Designing a minibinder against a DUF1643 domain-containing protein

How does a small protein grip a surface where backbone hydrogen-bonding groups lie beside aromatic rings and long, charged arginines? That is the problem posed by our target, a DUF1643 domain-containing protein from Gammaproteobacteria. Every structure and outcome here comes from a computer model of the interface, not from measurement.

The target sequence: MRNQRQTKARLPTTVLSVNKGLSAPVRGQAGFSRCRRYRYWLRRDWDRALPQCAFIGLNPSTADAQTDDPTLRRCMGFARQWGYGSLLLVNLFGFRATDPAALSTVSDPVGPGANHWLRRAAAESPLLVAAWGNGGQLFERATRVAHLIHNAQCLGVTAQGMPRHPLYCPKRSRLIPYRPPS

The starting minibinder, 64 residues long: QYSRNYFVVDYDGKTGIFKASLRGRSLVASSKSELENAMDVLMELYLELFPDEEDDEDDEDDDE

Backbone model:
Amino acid sequence: MRNQRQTKARLPTTVLSVNKGLSAPVRGQAGFSRCRRYRYWLRRDWDRALPQCAFIGLNPSTADAQTDDPTLRRCMGFARQWGYGSLLLVNLFGFRATDPAALSTVSDPVGPGANHWLRRAAAESPLLVAAWGNGGQLFERATRVAHLIHNAQCLGVTAQGMPRHPLYCPKRSRLIPYRPPS
Amino acid sequence: QYSRNYFVVDYDGKTGIFKASLRGRSLVASSKSELENAMDVLMELYLELFPDEEDDEDDEDDDE
């Protein structure tokens, strides 16, 4: 991918700082179901000249087009560190809940748009990171989506073989191939 | 119909402006409360203009 370098450019010369509120405004987007109970995807953009990184989480919590949560900030930190210019966050389950226990009680925790966005993330992102933690075992969801995310990577695996959640990974964690459950 | 039947919300950190979009229509808002109102308006317009495009997103309670 070609960068336009200008000798008069006044932008920082390093990859953008992870302190988004102090370095430069980040553009945000989010896609919601019409009933607003599902959030299928969320984007942050900070450098259009650099490629997209995607993360696959368990389910959406409080983050929206404007608001970051601690998980999203951590994912952006990794993406910036790895040299990416945008983050796409998609989820195994589209249902919005701050407590993942709610996923066991709702009629459709996945939502009609979740698989579509997993496919788009896999197709459009040079790097796809599985990061949903042990909750991915619920309803065999990780197994059911394995065919959609062929070349996913992860930051490590749990004792149950699930890809680690980003908040439990050190900042200097290395990517490894994600091996879906059989 | 899935790809056209959901909200997209944009936020521009430079201006503090939200834009909500649904099925080809958009409204802007300058606060989260205005955004919620804009999304309510867009949803009402959607139901009026495209009644045959409703989906099952509002039947969550039927999963017993």

At the outset, the binder's first strand pairs with a target strand, joining the backbones of binder F7, V9 and Y11 to target F32, A30 and G28. The binder's helix meets target R34, R36 and D64, and an acidic tail follows. At each step, a script makes one or two replacements in the current lead, the best design so far.

Step 1. We begin with E54A in the binder's tail, where the glutamate only grazes target R34. The variant shows essentially unchanged predicted binding, so we keep the starting design. Alanine grazes R34 too, and although the pose shifts, this charge appears dispensable.

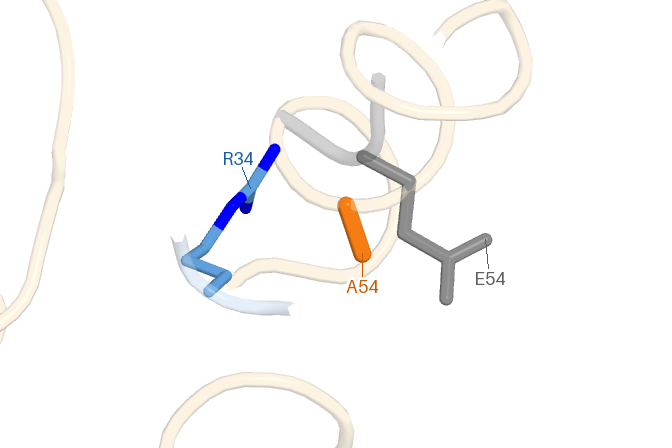
E54A near target R34, with the old side chain gray, the new one orange and the target blue. The close-ups each come from a single predicted structure, whose polar contacts are dashed; only those that persist from model to model count as bonds in the text.

Step 2. Next, M43Q changes a helix methionine that rests against target R34. What it produces in the model is about the same binding, and the lead stays. Glutamine also lies against R34, suggesting that a polar side chain of similar length can do the same job.

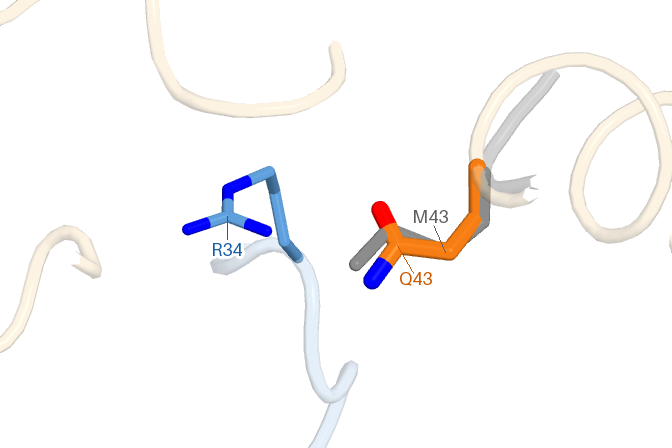
M43Q beside target R34.

Step 3. E57I replaces a tail glutamate that touches target R34 and C35 and hydrogen-bonds to their backbones. Applied to the current lead, it is predicted to be roughly neutral, and we leave it. Isoleucine gives up those contacts and just brushes target G113, so they probably contribute little.

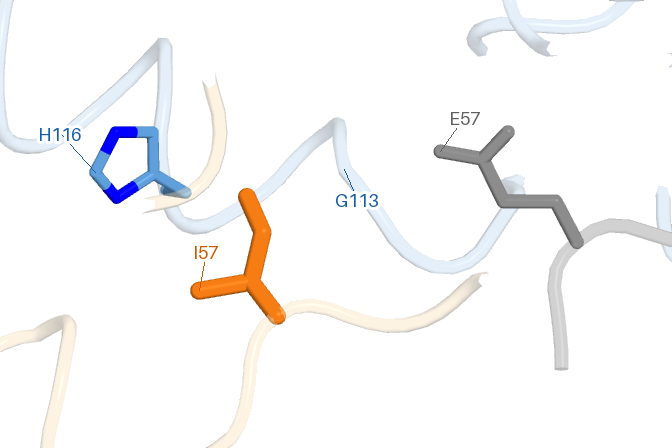
E57I with target G113 and H116.

Step 4. Now take Y11E with F18M. Binder Y11, on the first strand, lies against target A65 and Q66 and hydrogen-bonds to Q66, which F18 also touches from the second strand. The variant shows far poorer predicted binding and is dropped. The model cannot place it reliably, leaving no new contacts to read. Removing both rings around Q66 may be responsible, but we cannot separate their effects.

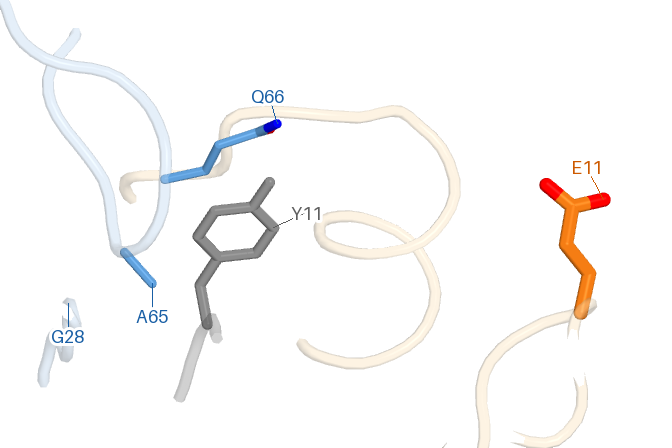
Y11E laid onto the earlier pose, with target G28, A65 and Q66.

Step 5. E57P returns to the tail glutamate that bonds to target R34 and C35. What it produces is practically unaltered computed binding, so the lead holds. The pose moves, and proline finds no lasting partner. As with isoleucine, those bonds seem expendable.

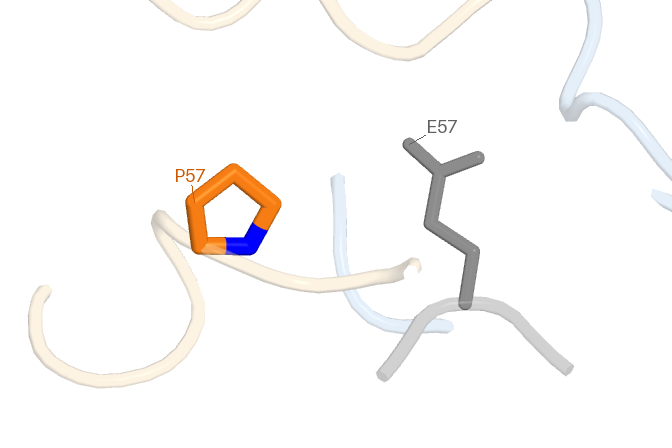
E57P, with no target residue close enough to draw.

Step 6. N5D and E60Y arrive together, both in loops. Binder N5 makes a backbone hydrogen bond to target R34, while E60 has no stable contact. Applied to the current lead, the pair favors predicted binding, and we carry both forward. D5 keeps the bond, Y60 finds no steady partner, and the pose shifts. A negative charge near R34 might help, but the contacts do not explain the gain or assign it to either replacement.

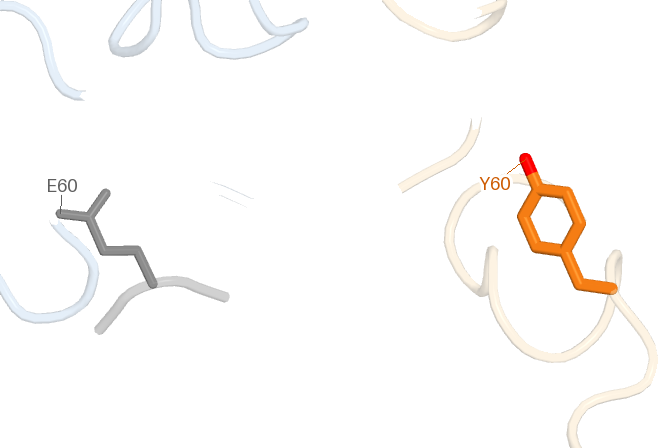
E60Y, with no target residue within drawing distance.

Step 7. F7L alters a first-strand residue that pairs with target F32 and leans on R34. The variant shows poorer modelled binding, so F7 stays. Leucine preserves the backbone pairing but touches target R36 instead, in a shifted pose. A flat aromatic face probably suits R34 better than a branched aliphatic group does here.

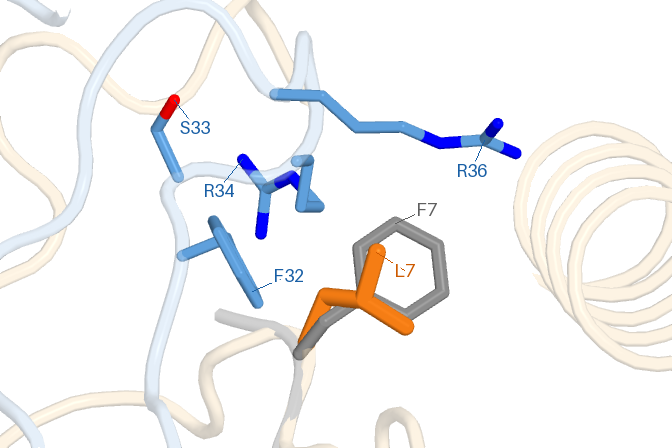
F7L among target F32, S33, R34 and R36.

Step 8. M43L revisits the helix methionine lying against target R34. What this replacement produces is tighter predicted binding, and it joins the lead. Leucine touches the same arginine, with the pose adjusted. Since flexible glutamine made no difference earlier, leucine's more compact shape may be what helps, though the contacts alone cannot tell us.

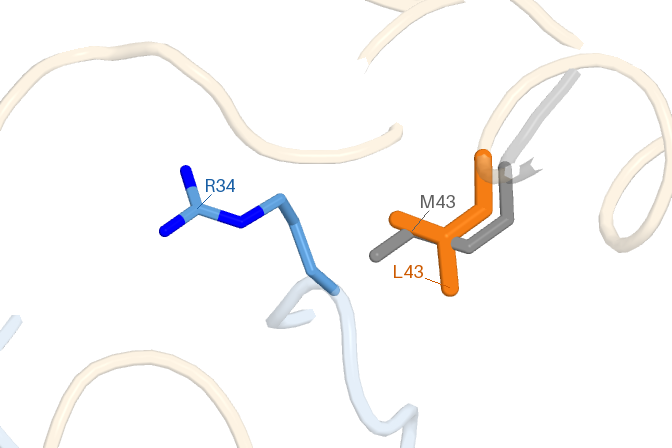
M43L beside target R34.

Step 9. Y2V changes a loop tyrosine near the binder's amino terminus, which has no persistent target contact at this stage. Applied to the current lead, it is about neutral in the model and is not retained. Valine meets target H116, and the tail picks up target R34 and P112. Extra contacts at the margins apparently need not add strength.

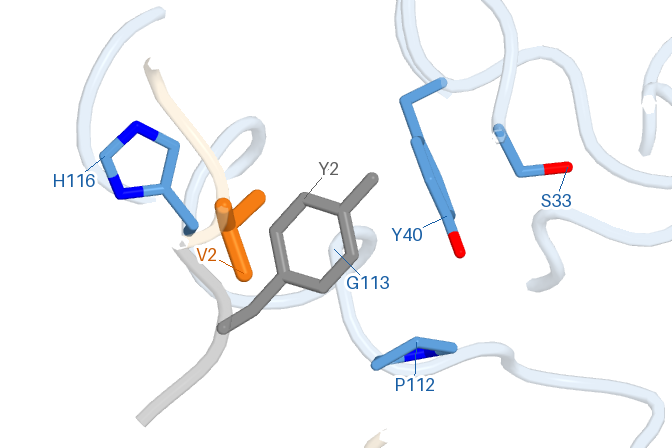
Y2V with target S33, Y40, P112, G113 and H116.

Step 10. Consider Y11H, at the strand tyrosine that pairs with target G28, covers A65 and Q66, and hydrogen-bonds to Q66. The variant shows much the same predicted binding, and we keep tyrosine. Histidine retains the pairing and packing without the bond to Q66. That suggests the ring matters more than the hydroxyl.

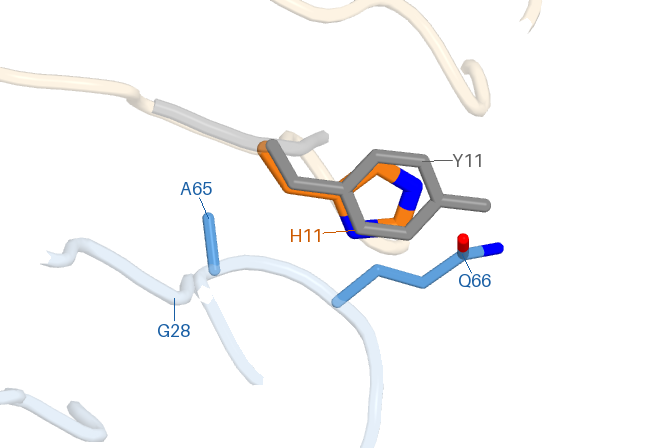
Y11H against target G28, A65 and Q66.

Step 11. D5L replaces the loop aspartate that makes a backbone hydrogen bond to target R34. What it produces is weaker computed binding, so D5 remains. Leucine loses the bond and scarcely reaches R34. Both asparagine and aspartate support that contact, so a small polar residue probably fits this loop better.

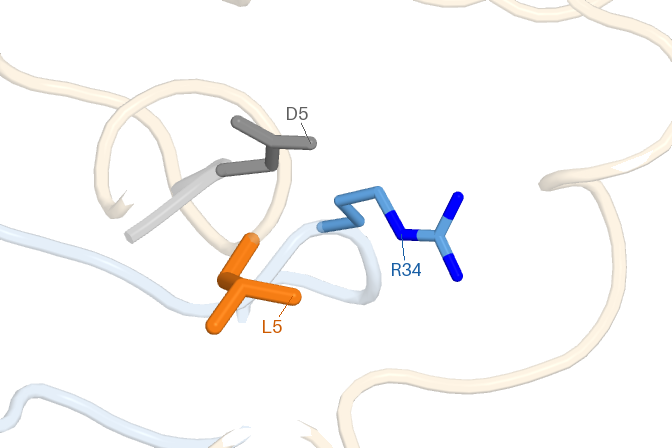
D5L near target R34.

Step 12. Y46F removes the hydroxyl from a helix tyrosine that both touches and hydrogen-bonds to target R34. Applied to the current lead, it is predicted to be nearly neutral, and the lead stands. The ring still rests on R34, although the hydrogen bonds from binder positions 46 and 5 disappear. So the ring seems sufficient, and the lost bond alone is unlikely to explain D5L.

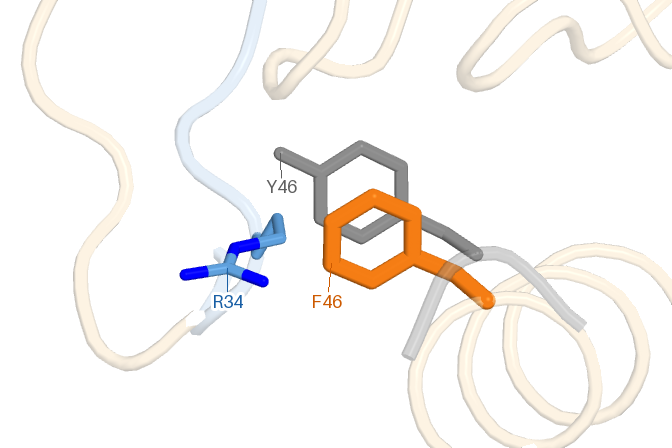
Y46F beside target R34.

Step 13. Y2R comes with Y11S. Binder Y2 has no steady partner, whereas Y11 pairs with target G28 and covers A65 and Q66. The variant shows much poorer predicted binding and is set aside. R2 remains unengaged, S11 keeps only the backbone pairing, and binder K32 stops packing against Q66. Losing the ring at position 11 is the likelier cause, though it is not isolated.

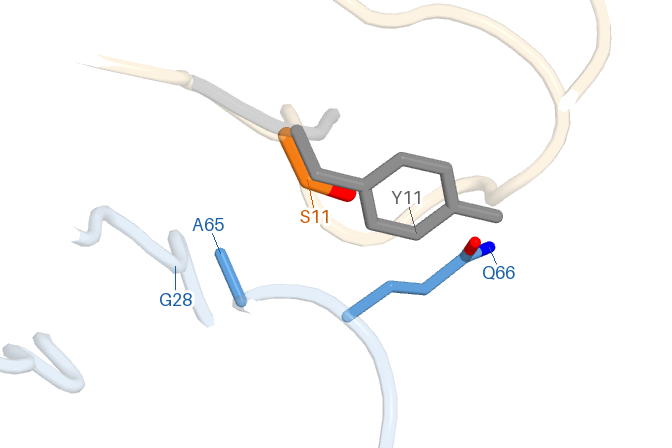
Y11S with target G28, A65 and Q66.

Step 14. Y11S now accompanies K14Y, changing the tyrosine over target A65 and Q66 and a loop lysine touching target P25. What the pair produces is far weaker modelled binding, and neither is kept. In a shifted pose, S11 still reaches A65 and Q66, and Y14 meets P25, but binder K32 again loses its packing on Q66. The shared serine is suspect, perhaps because it covers less surface than a ring.

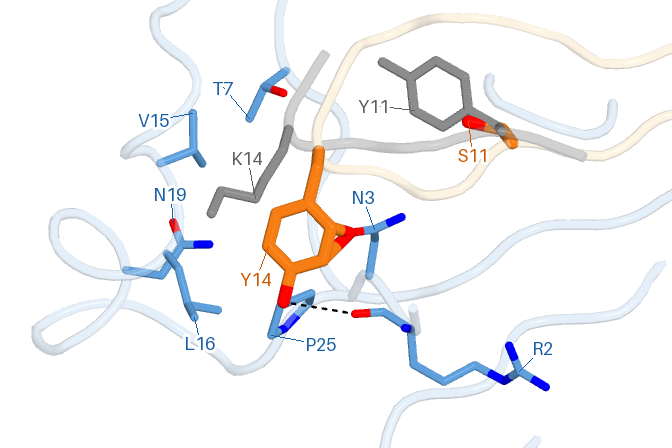
Y11S and K14Y, with target residues including V15, L16, N19 and P25.

Step 15. Here we have Y6F and D12N. Binder Y6, in a loop, touches target G31, W41 and W117, while D12, on the strand, skims target V26. Applied to the current lead, the pair disfavors predicted binding and is discarded. F6 sits against target F32, S33 and Y40, and N12 skims R27. Either the missing hydroxyl or the missing charge could matter.

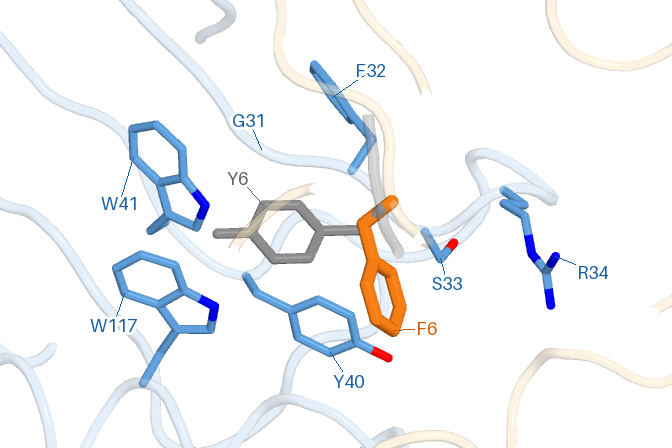
Y6F among target G31, F32, S33, Y40, W41 and W117.

Step 16. Y6F is next combined with Y46E, changing the tyrosine against target G31, W41 and W117 and the one holding target R34. The variant shows poorer computed binding, so both tyrosines stay. F6 again moves to target F32, S33 and Y40, while E46 forms a salt bridge with R34. That bridge is evidently not enough to offset the changes. Y6F is common to both setbacks, but neither tests it alone.

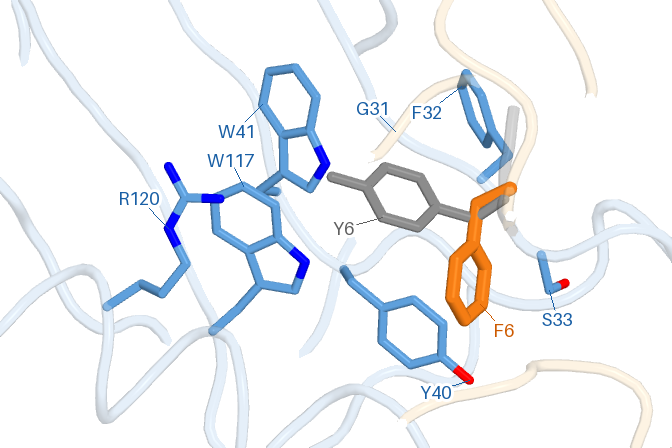
Y6F with target residues including F32, S33, Y40, W41 and R120.

Step 17. G13Y puts a large side chain on the loop just past the first strand, where glycine makes only a backbone hydrogen bond with target V26. What it produces is tighter predicted binding, and we carry it forward. Tyrosine keeps that bond, lies against target P25, V26 and R27, and hydrogen-bonds to R44. It probably helps by extending the interface over surface that glycine cannot cover.

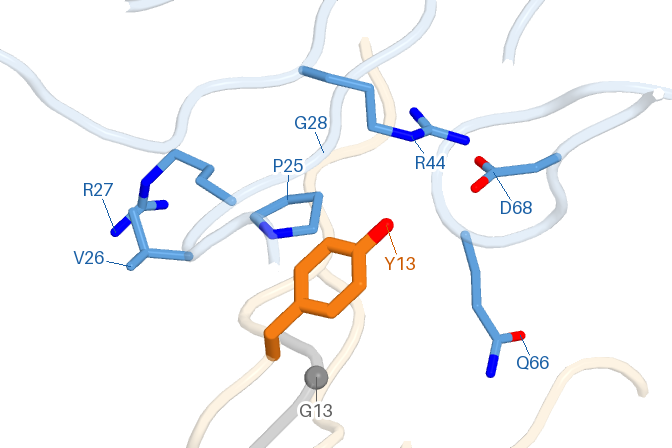
G13Y with target residues including P25, V26, R27 and R44.

Step 18. D40A removes a helix aspartate that forms a salt bridge with target R36. Applied to the current lead, it leaves expected binding about level, so D40 stays. Alanine makes no lasting contact. Binder E36 also pairs with R36 in the lead, which may make this bridge redundant.

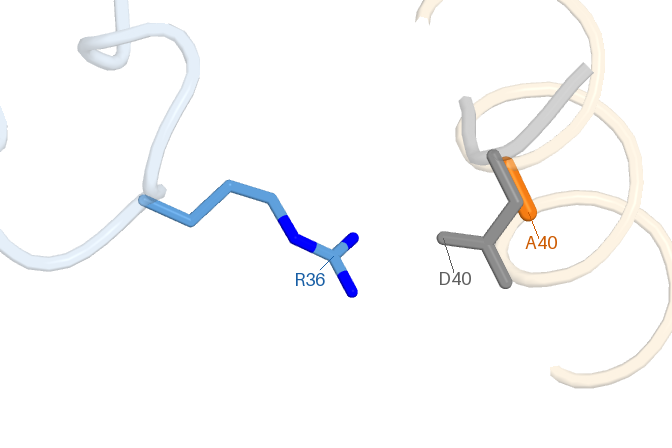
D40A near target R36.

The best design overall is therefore the lead from step 17, carrying N5D, G13Y, M43L and E60Y. Its predicted binding is far better than that of the starting design, and its interface is modelled with confidence.

The final sequence: QYSRDYFVVDYDYKTGIFKASLRGRSLVASSKSELENAMDVLLELYLELFPDEEDDEDDYDDDE

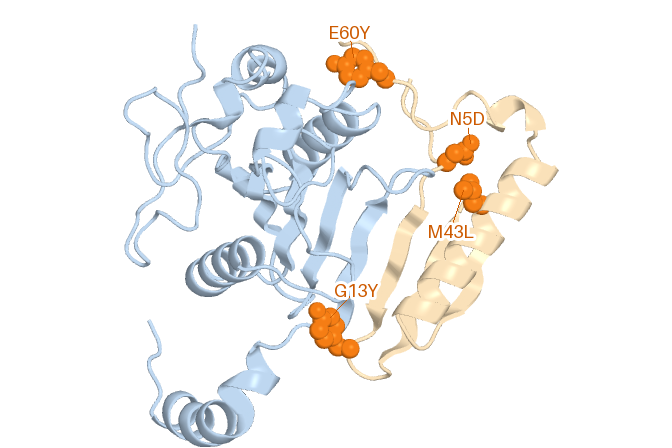
The final complex, with the target pale blue, the binder pale orange and the side chains that differ from the start as orange spheres.

So what does this target want? The predictions favor a binder strand paired with the target's backbone through positions 7, 9 and 11, with a further backbone bond at 13. Along it, they favor rings: phenylalanine at 7 against target R34, tyrosine or histidine at 11 over target A65 and Q66, and tyrosine at 13 reaching target P25 and R44. Around target R34, they favor leucine at binder position 43 and a small polar residue at 5, and accept either tyrosine or phenylalanine at 46.

The acids at binder positions 40, 54 and 57 appear individually negotiable, as does the tyrosine at 2. The predictions argue against leucine at 5 or 7 and, on the evidence of paired replacements only, against giving up tyrosine at 6 or, above all, trading the ring at 11 for a small or acidic side chain.